# Side-chain changes in a nanobody against a Pseudomonas ImpA domain protein

A methionine on a helix lies at the heart of this site on an ImpA N-terminal domain-containing protein from Pseudomonas. Valines and a phenylalanine extend the nonpolar surface around it, and acidic residues and glutamines border it. The binder was a nanobody, numbered here sequentially along its chain, as is the target. All structures and binding outcomes were computed, and none was tested by experiment.

Target sequence, possibly one domain of the protein: MSEVEGLITRLQQCADGFRLGHDVEAAMTMVQLIEAAQAVIDSAAPEQRQDWEALLGLMFECQQGQNWLALADYLQYECVELLRCVGIR

Starting nanobody: EVQLVESGGGLVQPGGSLRLSCAASGRTDSIEIMGWFRQAPGQEREFVALIAVSNGKIDYSDSAKGRFTISRDNAKNTVYLQMNSLKPEDTGVYFCAALVNDGLLRTYWGQGTQVTVSS

Predicted structure:
Amino acid sequence: MSEVEGLITRLQQCADGFRLGHDVEAAMTMVQLIEAAQAVIDSAAPEQRQDWEALLGLMFECQQGQNWLALADYLQYECVELLRCVGIR
Amino acid sequence: EVQLVESGGGLVQPGGSLRLSCAASGRTDSIEIMGWFRQAPGQEREFVALIAVSNGKIDYSDSAKGRFTISRDNAKNTVYLQMNSLKPEDTGVYFCAALVNDGLLRTYWGQGTQVTVSS
Repeated sequence: MSEVEGLITRLQQCADGFRLGHDVEAAMTMVQLIEAAQAVIDSAAPEQRQDWEALLGLMFECQQGQNWLALADYLQYECVELLRCVGIR
Repeated sequence: EVQLVESGGGLVQPGGSLRLSCAASGRTDSIEIMGWFRQAPGQEREFVALIAVSNGKIDYSDSAKGRFTISRDNAKNTVYLQMNSLKPEDTGVYFCAALVNDGLLRTYWGQGTQVTVSS
């Protein structure tokens, strides 16, 4: 399993954690996954790095407002899609 | 910056109890989650118990449920882990962790305190 594929799987599982109401544990896991994703994104094109920074801002707003379902959606869809694009290129 | 200092680890017999403490210092007003992870030799660090500062919601791992209790004091800078009915498989280094949001999400870790459960 590639590092990116492993990270995508963990992001999807983390999103499930938020949806199941385990938001405290999921939030801690999310930060670790964001750090791992950052390492992958650091090698990406400037546009992808900018997209990542914008996405992080949206996710931080969700966390602060305790909008766990929106946060789960960002993890499962937007984060995963960006990492798949970086992994192909 | 946040610094976390654990204490309360030690050697205990199976069925015994320990109480761990974690004192946070520095920029503590941005801490949103505090709690405990543990790591046995040759194993990955695993979640034990976490508490949210804003609403007090607690998540326990399956292994901790019913035996361990996390709490936070009135000062909001210290969390405790009361560990009862300890088993040899609870042996490991227990790390305090804090999630901080001051515009950036960051995790801070303590240096760890050793818990050994053996007869």

In the starting model, the binder's Ile33, Phe37, Leu50 and Leu99 surrounded that methionine, the target's Met28. CDR2 met the target's Gly21 to Glu25, while CDR3 reached its Val31, Phe60, Gln63 and Gln64. Each variant was made from the best design so far, called the parent, and compared with it.

## Lys57Arg and Leu104Ile

Put simply, Lys57Arg with Leu104Ile was predicted to make the binder hold the target less tightly. In CDR2, arginine kept lysine's salt bridge to the target's Asp23 and hydrogen bond to the Gly21 backbone, but lost its packing against Asp23 and Val24. In CDR3, Leu104 had grazed the target's Phe60, whereas isoleucine made no lasting contact. This variant could not separate the two effects, and neither change was kept.

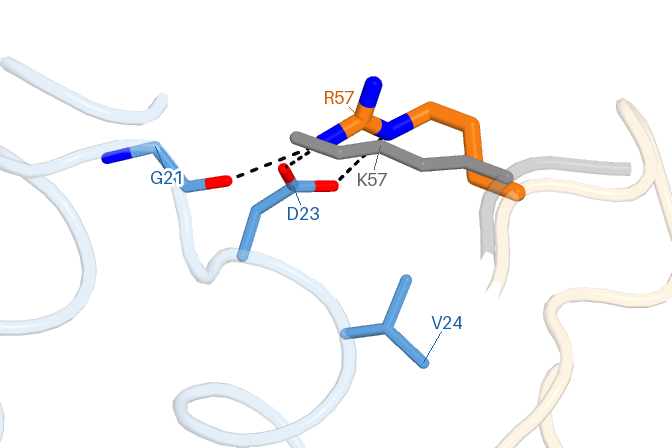
Lys57Arg beside the target's Gly21, Asp23 and Val24, with the old side chain gray, the new one orange and target residues blue. Only one of the repeated predictions is pictured each time, with dashes for its possible hydrogen bonds; the text follows the consensus of the predictions, so the two can differ.

## Leu104Tyr

The computed verdict on Leu104Tyr was that binding held steady. Leucine had only brushed the target's Phe60, and the larger aromatic side chain found no stable partner. With little apparently lost or gained, the parent stayed.

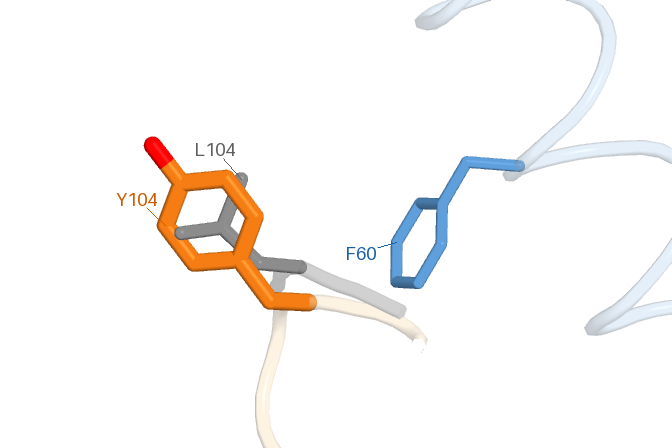
Leu104Tyr beside the target's Phe60.

## Gly103Glu

Gly103Glu amounted to a neutral change in the predictions and was set aside. This CDR3 glycine had lain just within reach of the target's Phe60, and glutamate formed no persistent contact. Elsewhere, the binder's Ala52 gained packing against the target's Val24 while Asn101 lost its hydrogen bond to the target's Gln63, shifts that may have offset each other.

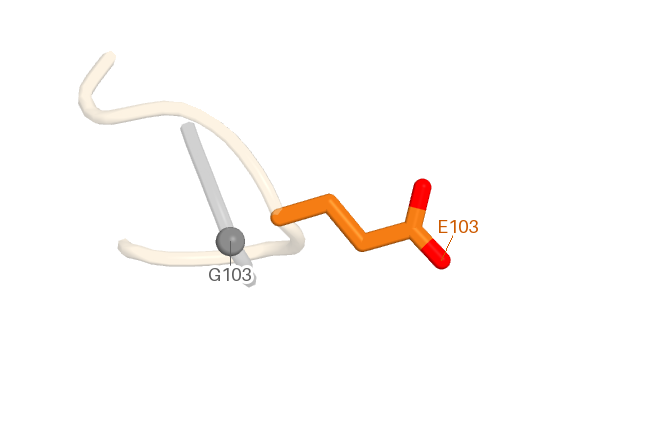
Gly103Glu, with the old binder laid onto the new pose and no target residue near enough to draw.

## Arg106Leu

Set against the parent, Arg106Leu was equivalent in predicted binding. The CDR3 arginine had skimmed the target's Val31, and leucine did not engage the target, although neighboring Leu105 gained contact with the target's Gln63. The positive charge seemed dispensable, but the change was not adopted.

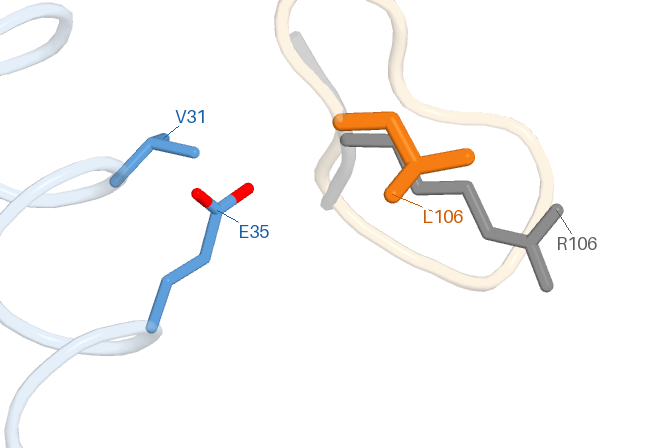
Arg106Leu beside the target's Val31 and Glu35.

## Asp59Glu

In models of the complex, the Asp59Glu variant bound more favorably and became the parent. This CDR2 aspartate had accepted hydrogen bonds from the backbone of the target's Val24 and Glu25. Glutamate, one carbon longer, kept these and also reached the backbone of Asp23.

Backbone NH groups at the start of a helix often lack partners and suit a carboxylate well. The added bond probably outweighed the nearby negative charges of the target's Asp23 and Glu25, along with the packing lost by residue 59 against Glu25 and by Lys57 against Asp23.

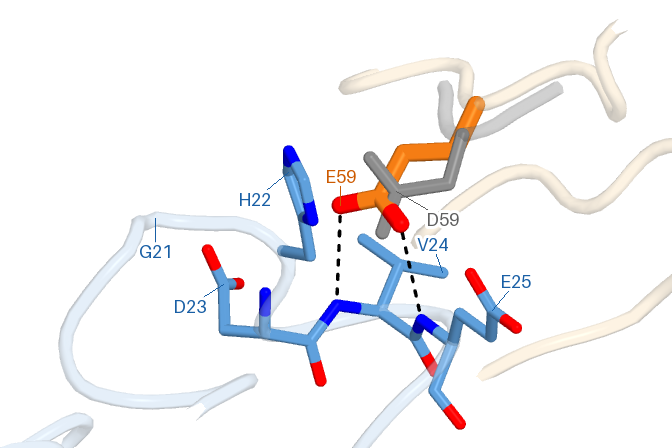
Asp59Glu beside the target's Gly21, His22, Asp23, Val24 and Glu25.

## Leu99Val

In plain terms, Leu99Val was expected to make the binder much weaker, and it was discarded. In the parent, this CDR3 leucine rested against the target's Ala27 and Val31. The variant yielded no reliable model of the complex, so its contacts are unknown. The shorter, beta-branched valine may have failed to fill the same space.

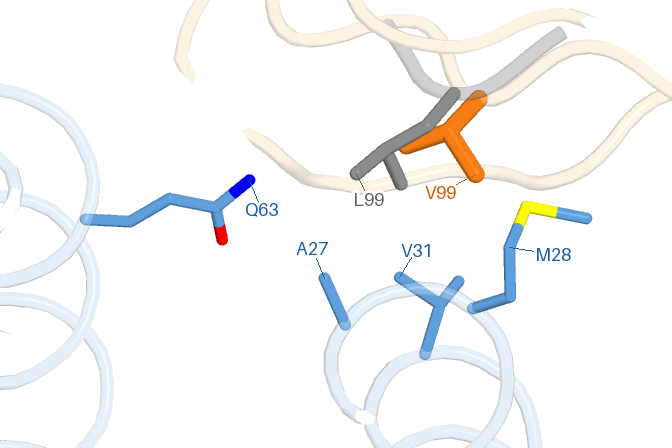
Leu99Val beside the target's Ala27, Met28, Val31 and Gln63.

## Thr107Ile

With Thr107Ile, predicted binding improved, and the change was carried forward. The CDR3 threonine had made only glancing contact with the target's Met28, Val31 and Glu35. Isoleucine settled against Met28, Val31 and Gln32. It keeps threonine's branching but is larger and has no hydroxyl, which likely suited this largely nonpolar face of the helix.

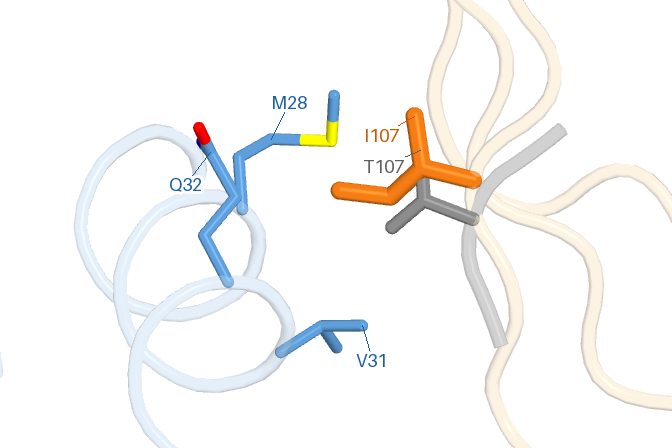
Thr107Ile beside the target's Met28, Val31 and Gln32.

## Asp29Ser and Leu104Tyr

Taken together, Asp29Ser and Leu104Tyr were a computed improvement, and both entered the parent. Neither aspartate nor serine at position 29 in CDR1 made lasting contact. Tyr104, however, now lay against the target's Phe60, which leucine had not held in this parent. Aromatic packing could have helped, as could removing a negative charge from a binder facing an acidic site. Because Leu104Tyr alone had been neutral in an earlier parent, neither change could be given the credit.

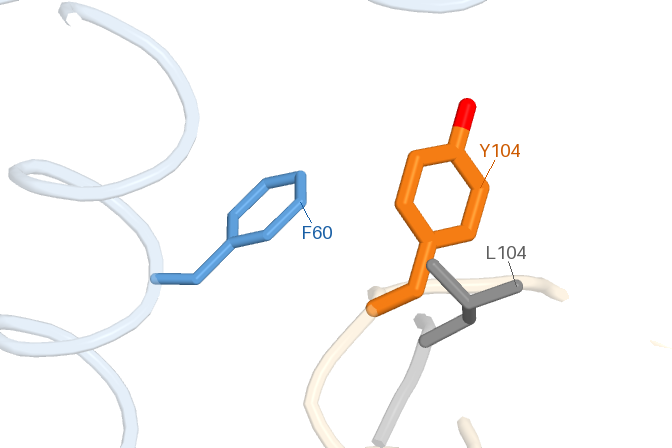
Leu104Tyr beside the target's Phe60.

## Ile51Val

Ile51Val matched the parent in modelled binding and was not kept. Both side chains at this CDR2 position had only marginal contact with the target's Val24, so removing a carbon apparently cost nothing.

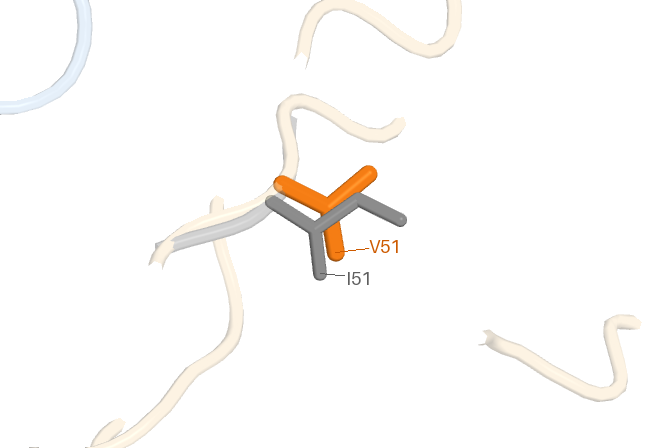
Ile51Val, with no target residue near enough to draw.

## Leu105Trp

In the modelled complex, the Leu105Trp variant bound about as favorably as the parent, which was retained. The CDR3 leucine had contacted the target's Val31, Phe60 and Gln63. Tryptophan kept these, added the target's Met30, Ile34 and Met59, and hydrogen-bonded to Gln63. The binder's Leu99 also gained packing against Ala27, and Asn101 a hydrogen bond to Gln63. The contacts do not explain why this broader interface brought no advantage.

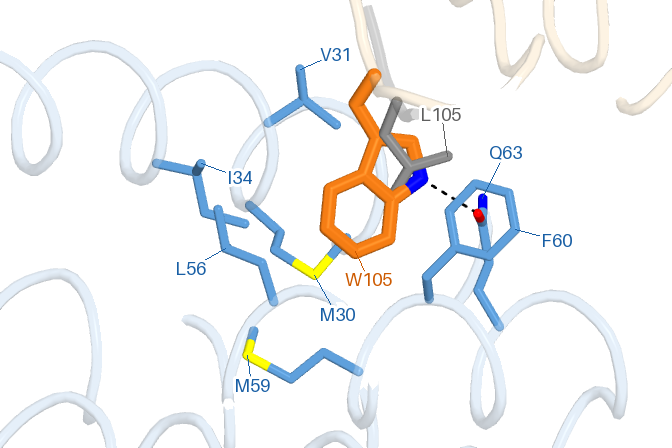
Leu105Trp beside the target's Met30, Val31, Ile34, Leu56, Met59, Phe60 and Gln63.

## Lys57Arg

Simply stated, Lys57Arg alone was predicted to loosen the binder's hold greatly, and lysine stayed. Arginine again preserved the salt bridge to the target's Asp23 and the hydrogen bond to the Gly21 backbone, yet lost contact with Val24. Its broad guanidinium group may have fitted less well than lysine's slender chain, though the lost packing seems small for so large an effect.

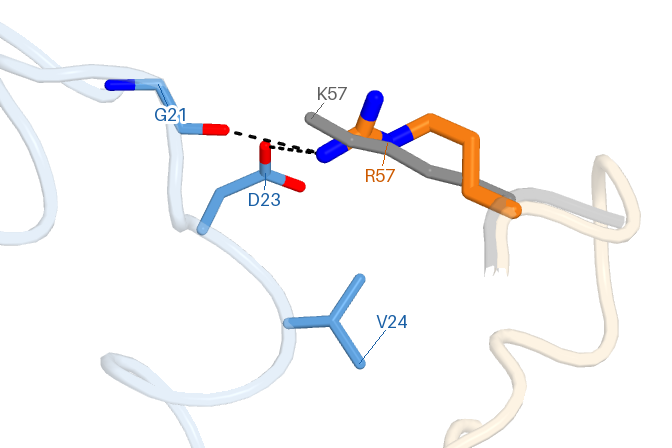
Lys57Arg beside the target's Gly21, Asp23 and Val24.

## Glu59Asp

The computed verdict on the reversal Glu59Asp was that binding worsened. Aspartate gave up the hydrogen bond to the backbone of the target's Asp23. It moved clear of that residue's charge and regained packing against Glu25, while the binder's Lys57 and Asn101 gained contact with the target's Asp23 and Phe60, respectively. These gains evidently did not compensate, supporting the inference that glutamate's reach mattered. Glu59 was retained.

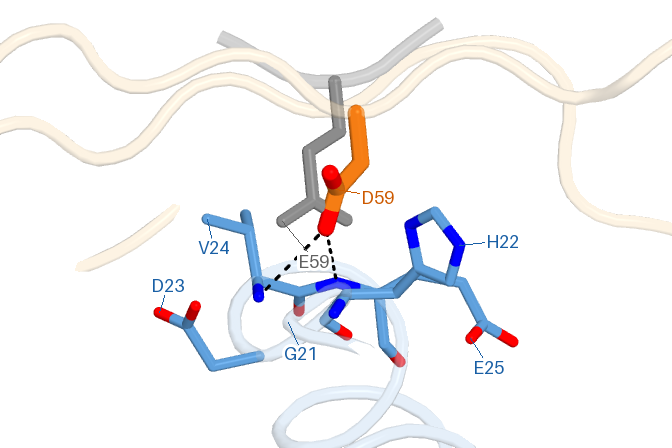
Glu59Asp beside the target's Gly21, His22, Asp23, Val24 and Glu25.

## Lys57Gln

Lys57Gln was a large predicted setback and was dropped. Glutamine kept the packing against the target's Val24, but exchanged the salt bridge to Asp23 for a neutral hydrogen bond and lost the bond to the Gly21 backbone. Arginine had kept the polar interactions without the packing, so the position appeared to need both, and of the three only lysine supplied them.

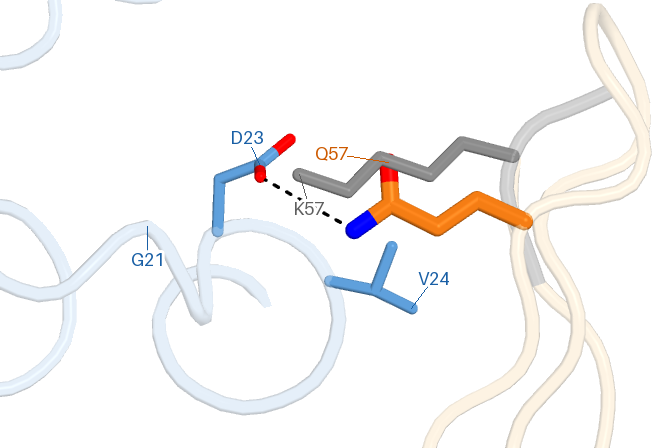
Lys57Gln beside the target's Gly21, Asp23 and Val24.

## Asp102Leu

Compared with the parent, Asp102Leu was stronger in predicted binding, and it became the new parent. Neither side chain at this CDR3 position contacted the target consistently. The gains lay elsewhere: the binder's Glu32 hydrogen-bonded to the target's Gln64, Ala52 met the target's Val24, and Asn101 met its Phe60. The effect was probably indirect, through a resettled loop or the removal of a negative charge.

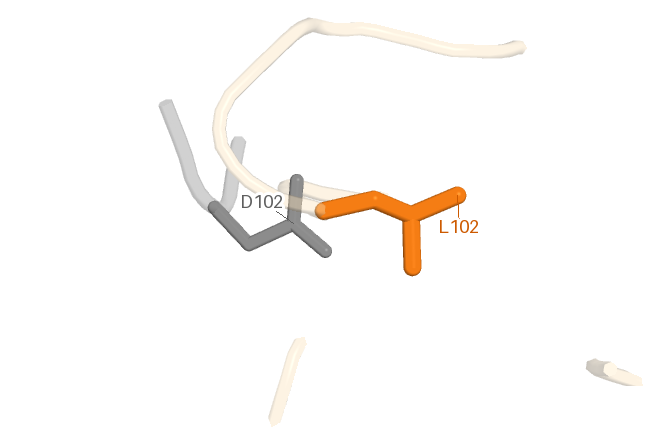
Asp102Leu, with no target residue near enough to draw.

## Leu99Tyr and Ile107Phe

When modelled with the target, the variant carrying Leu99Tyr and Ile107Phe bound far less favorably, and the parent stood. Both original CDR3 side chains had rested against the target's Met28 and Val31, with Ile107 also touching Gln32. No dependable binding arrangement emerged for the variant. Two aromatic rings may have crowded this shared patch, but neither change could be blamed individually.

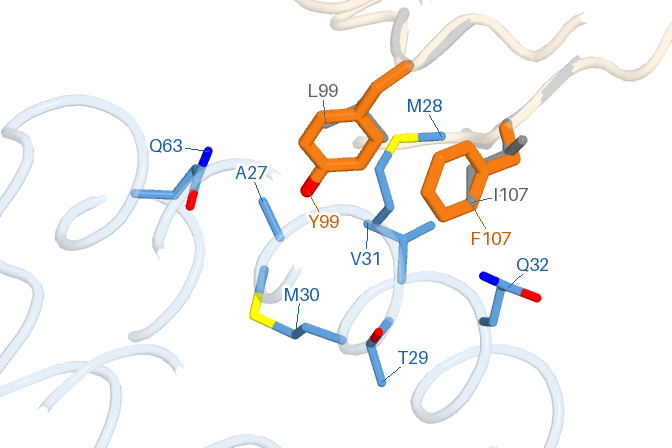
Leu99Tyr and Ile107Phe, laid onto the earlier design's pose, beside the target's Ala27 to Gln32 and Gln63.

## Ile51Val

In short, Ile51Val in this later parent was expected to leave the binder holding just as before. Valine, like isoleucine, only grazed the target's Val24, again suggesting a peripheral role. Isoleucine remained.

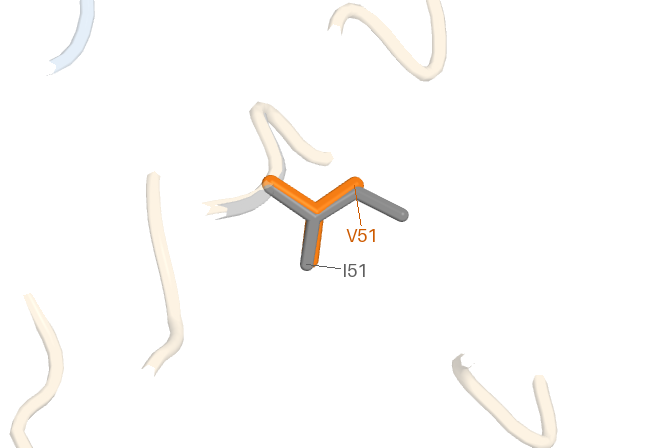
Ile51Val, with no target residue close enough to be shown.

## Gly103Arg

With Gly103Arg, computed binding worsened sharply, and glycine was kept. Glycine had brushed the target's Phe60, whereas arginine found no stable partner. The binder's Glu32 and Asn101 both lost hydrogen bonds to the target's Gln64, and Ala52 lost contact with its Val24. Glutamate had been tolerated here in an earlier parent, so glycine was not always required. Arginine's size or charge, or the altered loop around it, may have disturbed the fit.

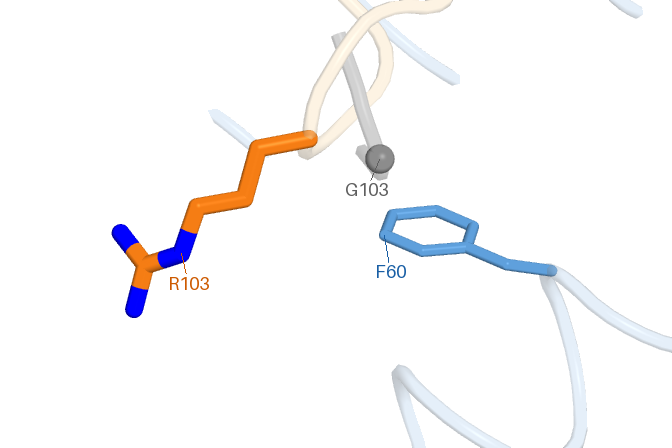
Gly103Arg beside the target's Phe60.

## Ile33Val

Ile33Val was a setback in the predictions and was not adopted. At this CDR1 position, both residues lay against the target's Val24 and Met28. The unchanged partners do not explain the loss, although the smaller valine may have filled the space less snugly.

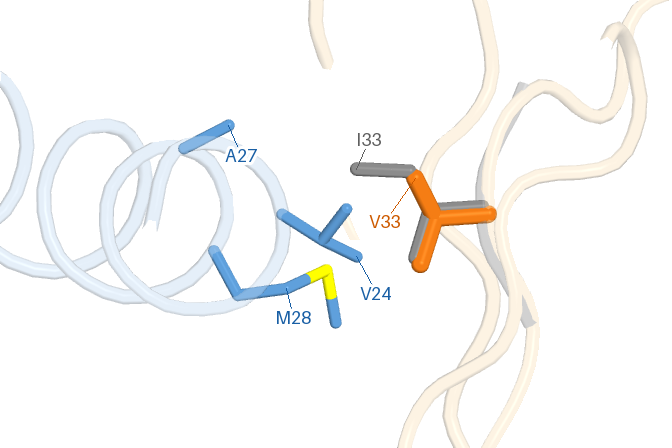
Ile33Val beside the target's Val24, Ala27 and Met28.

## Ile51Met

Measured against the parent's predicted binding, Ile51Met was equivalent, and the parent stayed. The flexible methionine reached the target's Val24 only faintly, as isoleucine had. Neighboring Ala52 lost its packing against Val24 without evident cost.

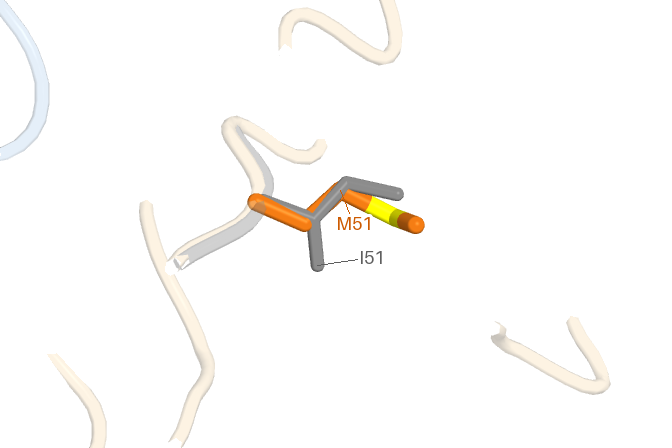
Ile51Met, with no target residue near enough to draw.

## The resulting design

The best design carried Asp29Ser, Asp59Glu, Asp102Leu, Leu104Tyr and Thr107Ile. It was predicted to bind far better than the starting nanobody, with a confidently modelled interface.

Final nanobody: EVQLVESGGGLVQPGGSLRLSCAASGRTSSIEIMGWFRQAPGQEREFVALIAVSNGKIEYSDSAKGRFTISRDNAKNTVYLQMNSLKPEDTGVYFCAALVNLGYLRIYWGQGTQVTVSS

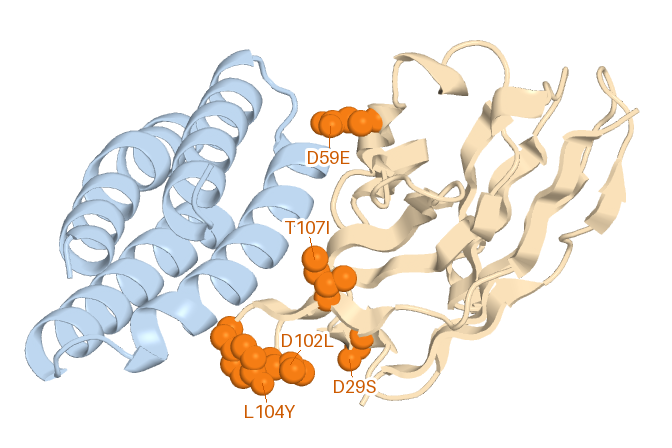
The final complex, with the target pale blue, the binder pale orange and side chains that differ from the start as orange spheres.

## What this target wants from a binder

The predictions favored closely fitted aliphatic side chains over the target's Val24, Met28 and Val31: isoleucine at binder position 33, leucine at 99 and isoleucine at 107. The binder's Phe37, Phe47, Leu50, Ala52 and Trp109 surrounded this core but were never varied. Leu105 covered the target's Val31, Phe60 and Gln63, where tryptophan fitted without benefit.

At the target's Gly21 to Glu25, the models favored precise polar partners. Lysine at 57 combined a salt bridge, a backbone hydrogen bond and packing, while glutamate at 59 reached more of the backbone than aspartate. At the other edge, the binder's Glu32 and Asn101 hydrogen-bonded to the target's Gln64. Leucine at 102 and the pairing of Ser29 with Tyr104 were also favored, for less certain reasons, whereas positions 51 and 106 were indifferent to the changes tried.

The predictions argued against shortening Ile33 or Leu99 to valine, placing aromatic rings at 99 and 107 together, replacing Lys57 with arginine or glutamine, and introducing arginine at 103.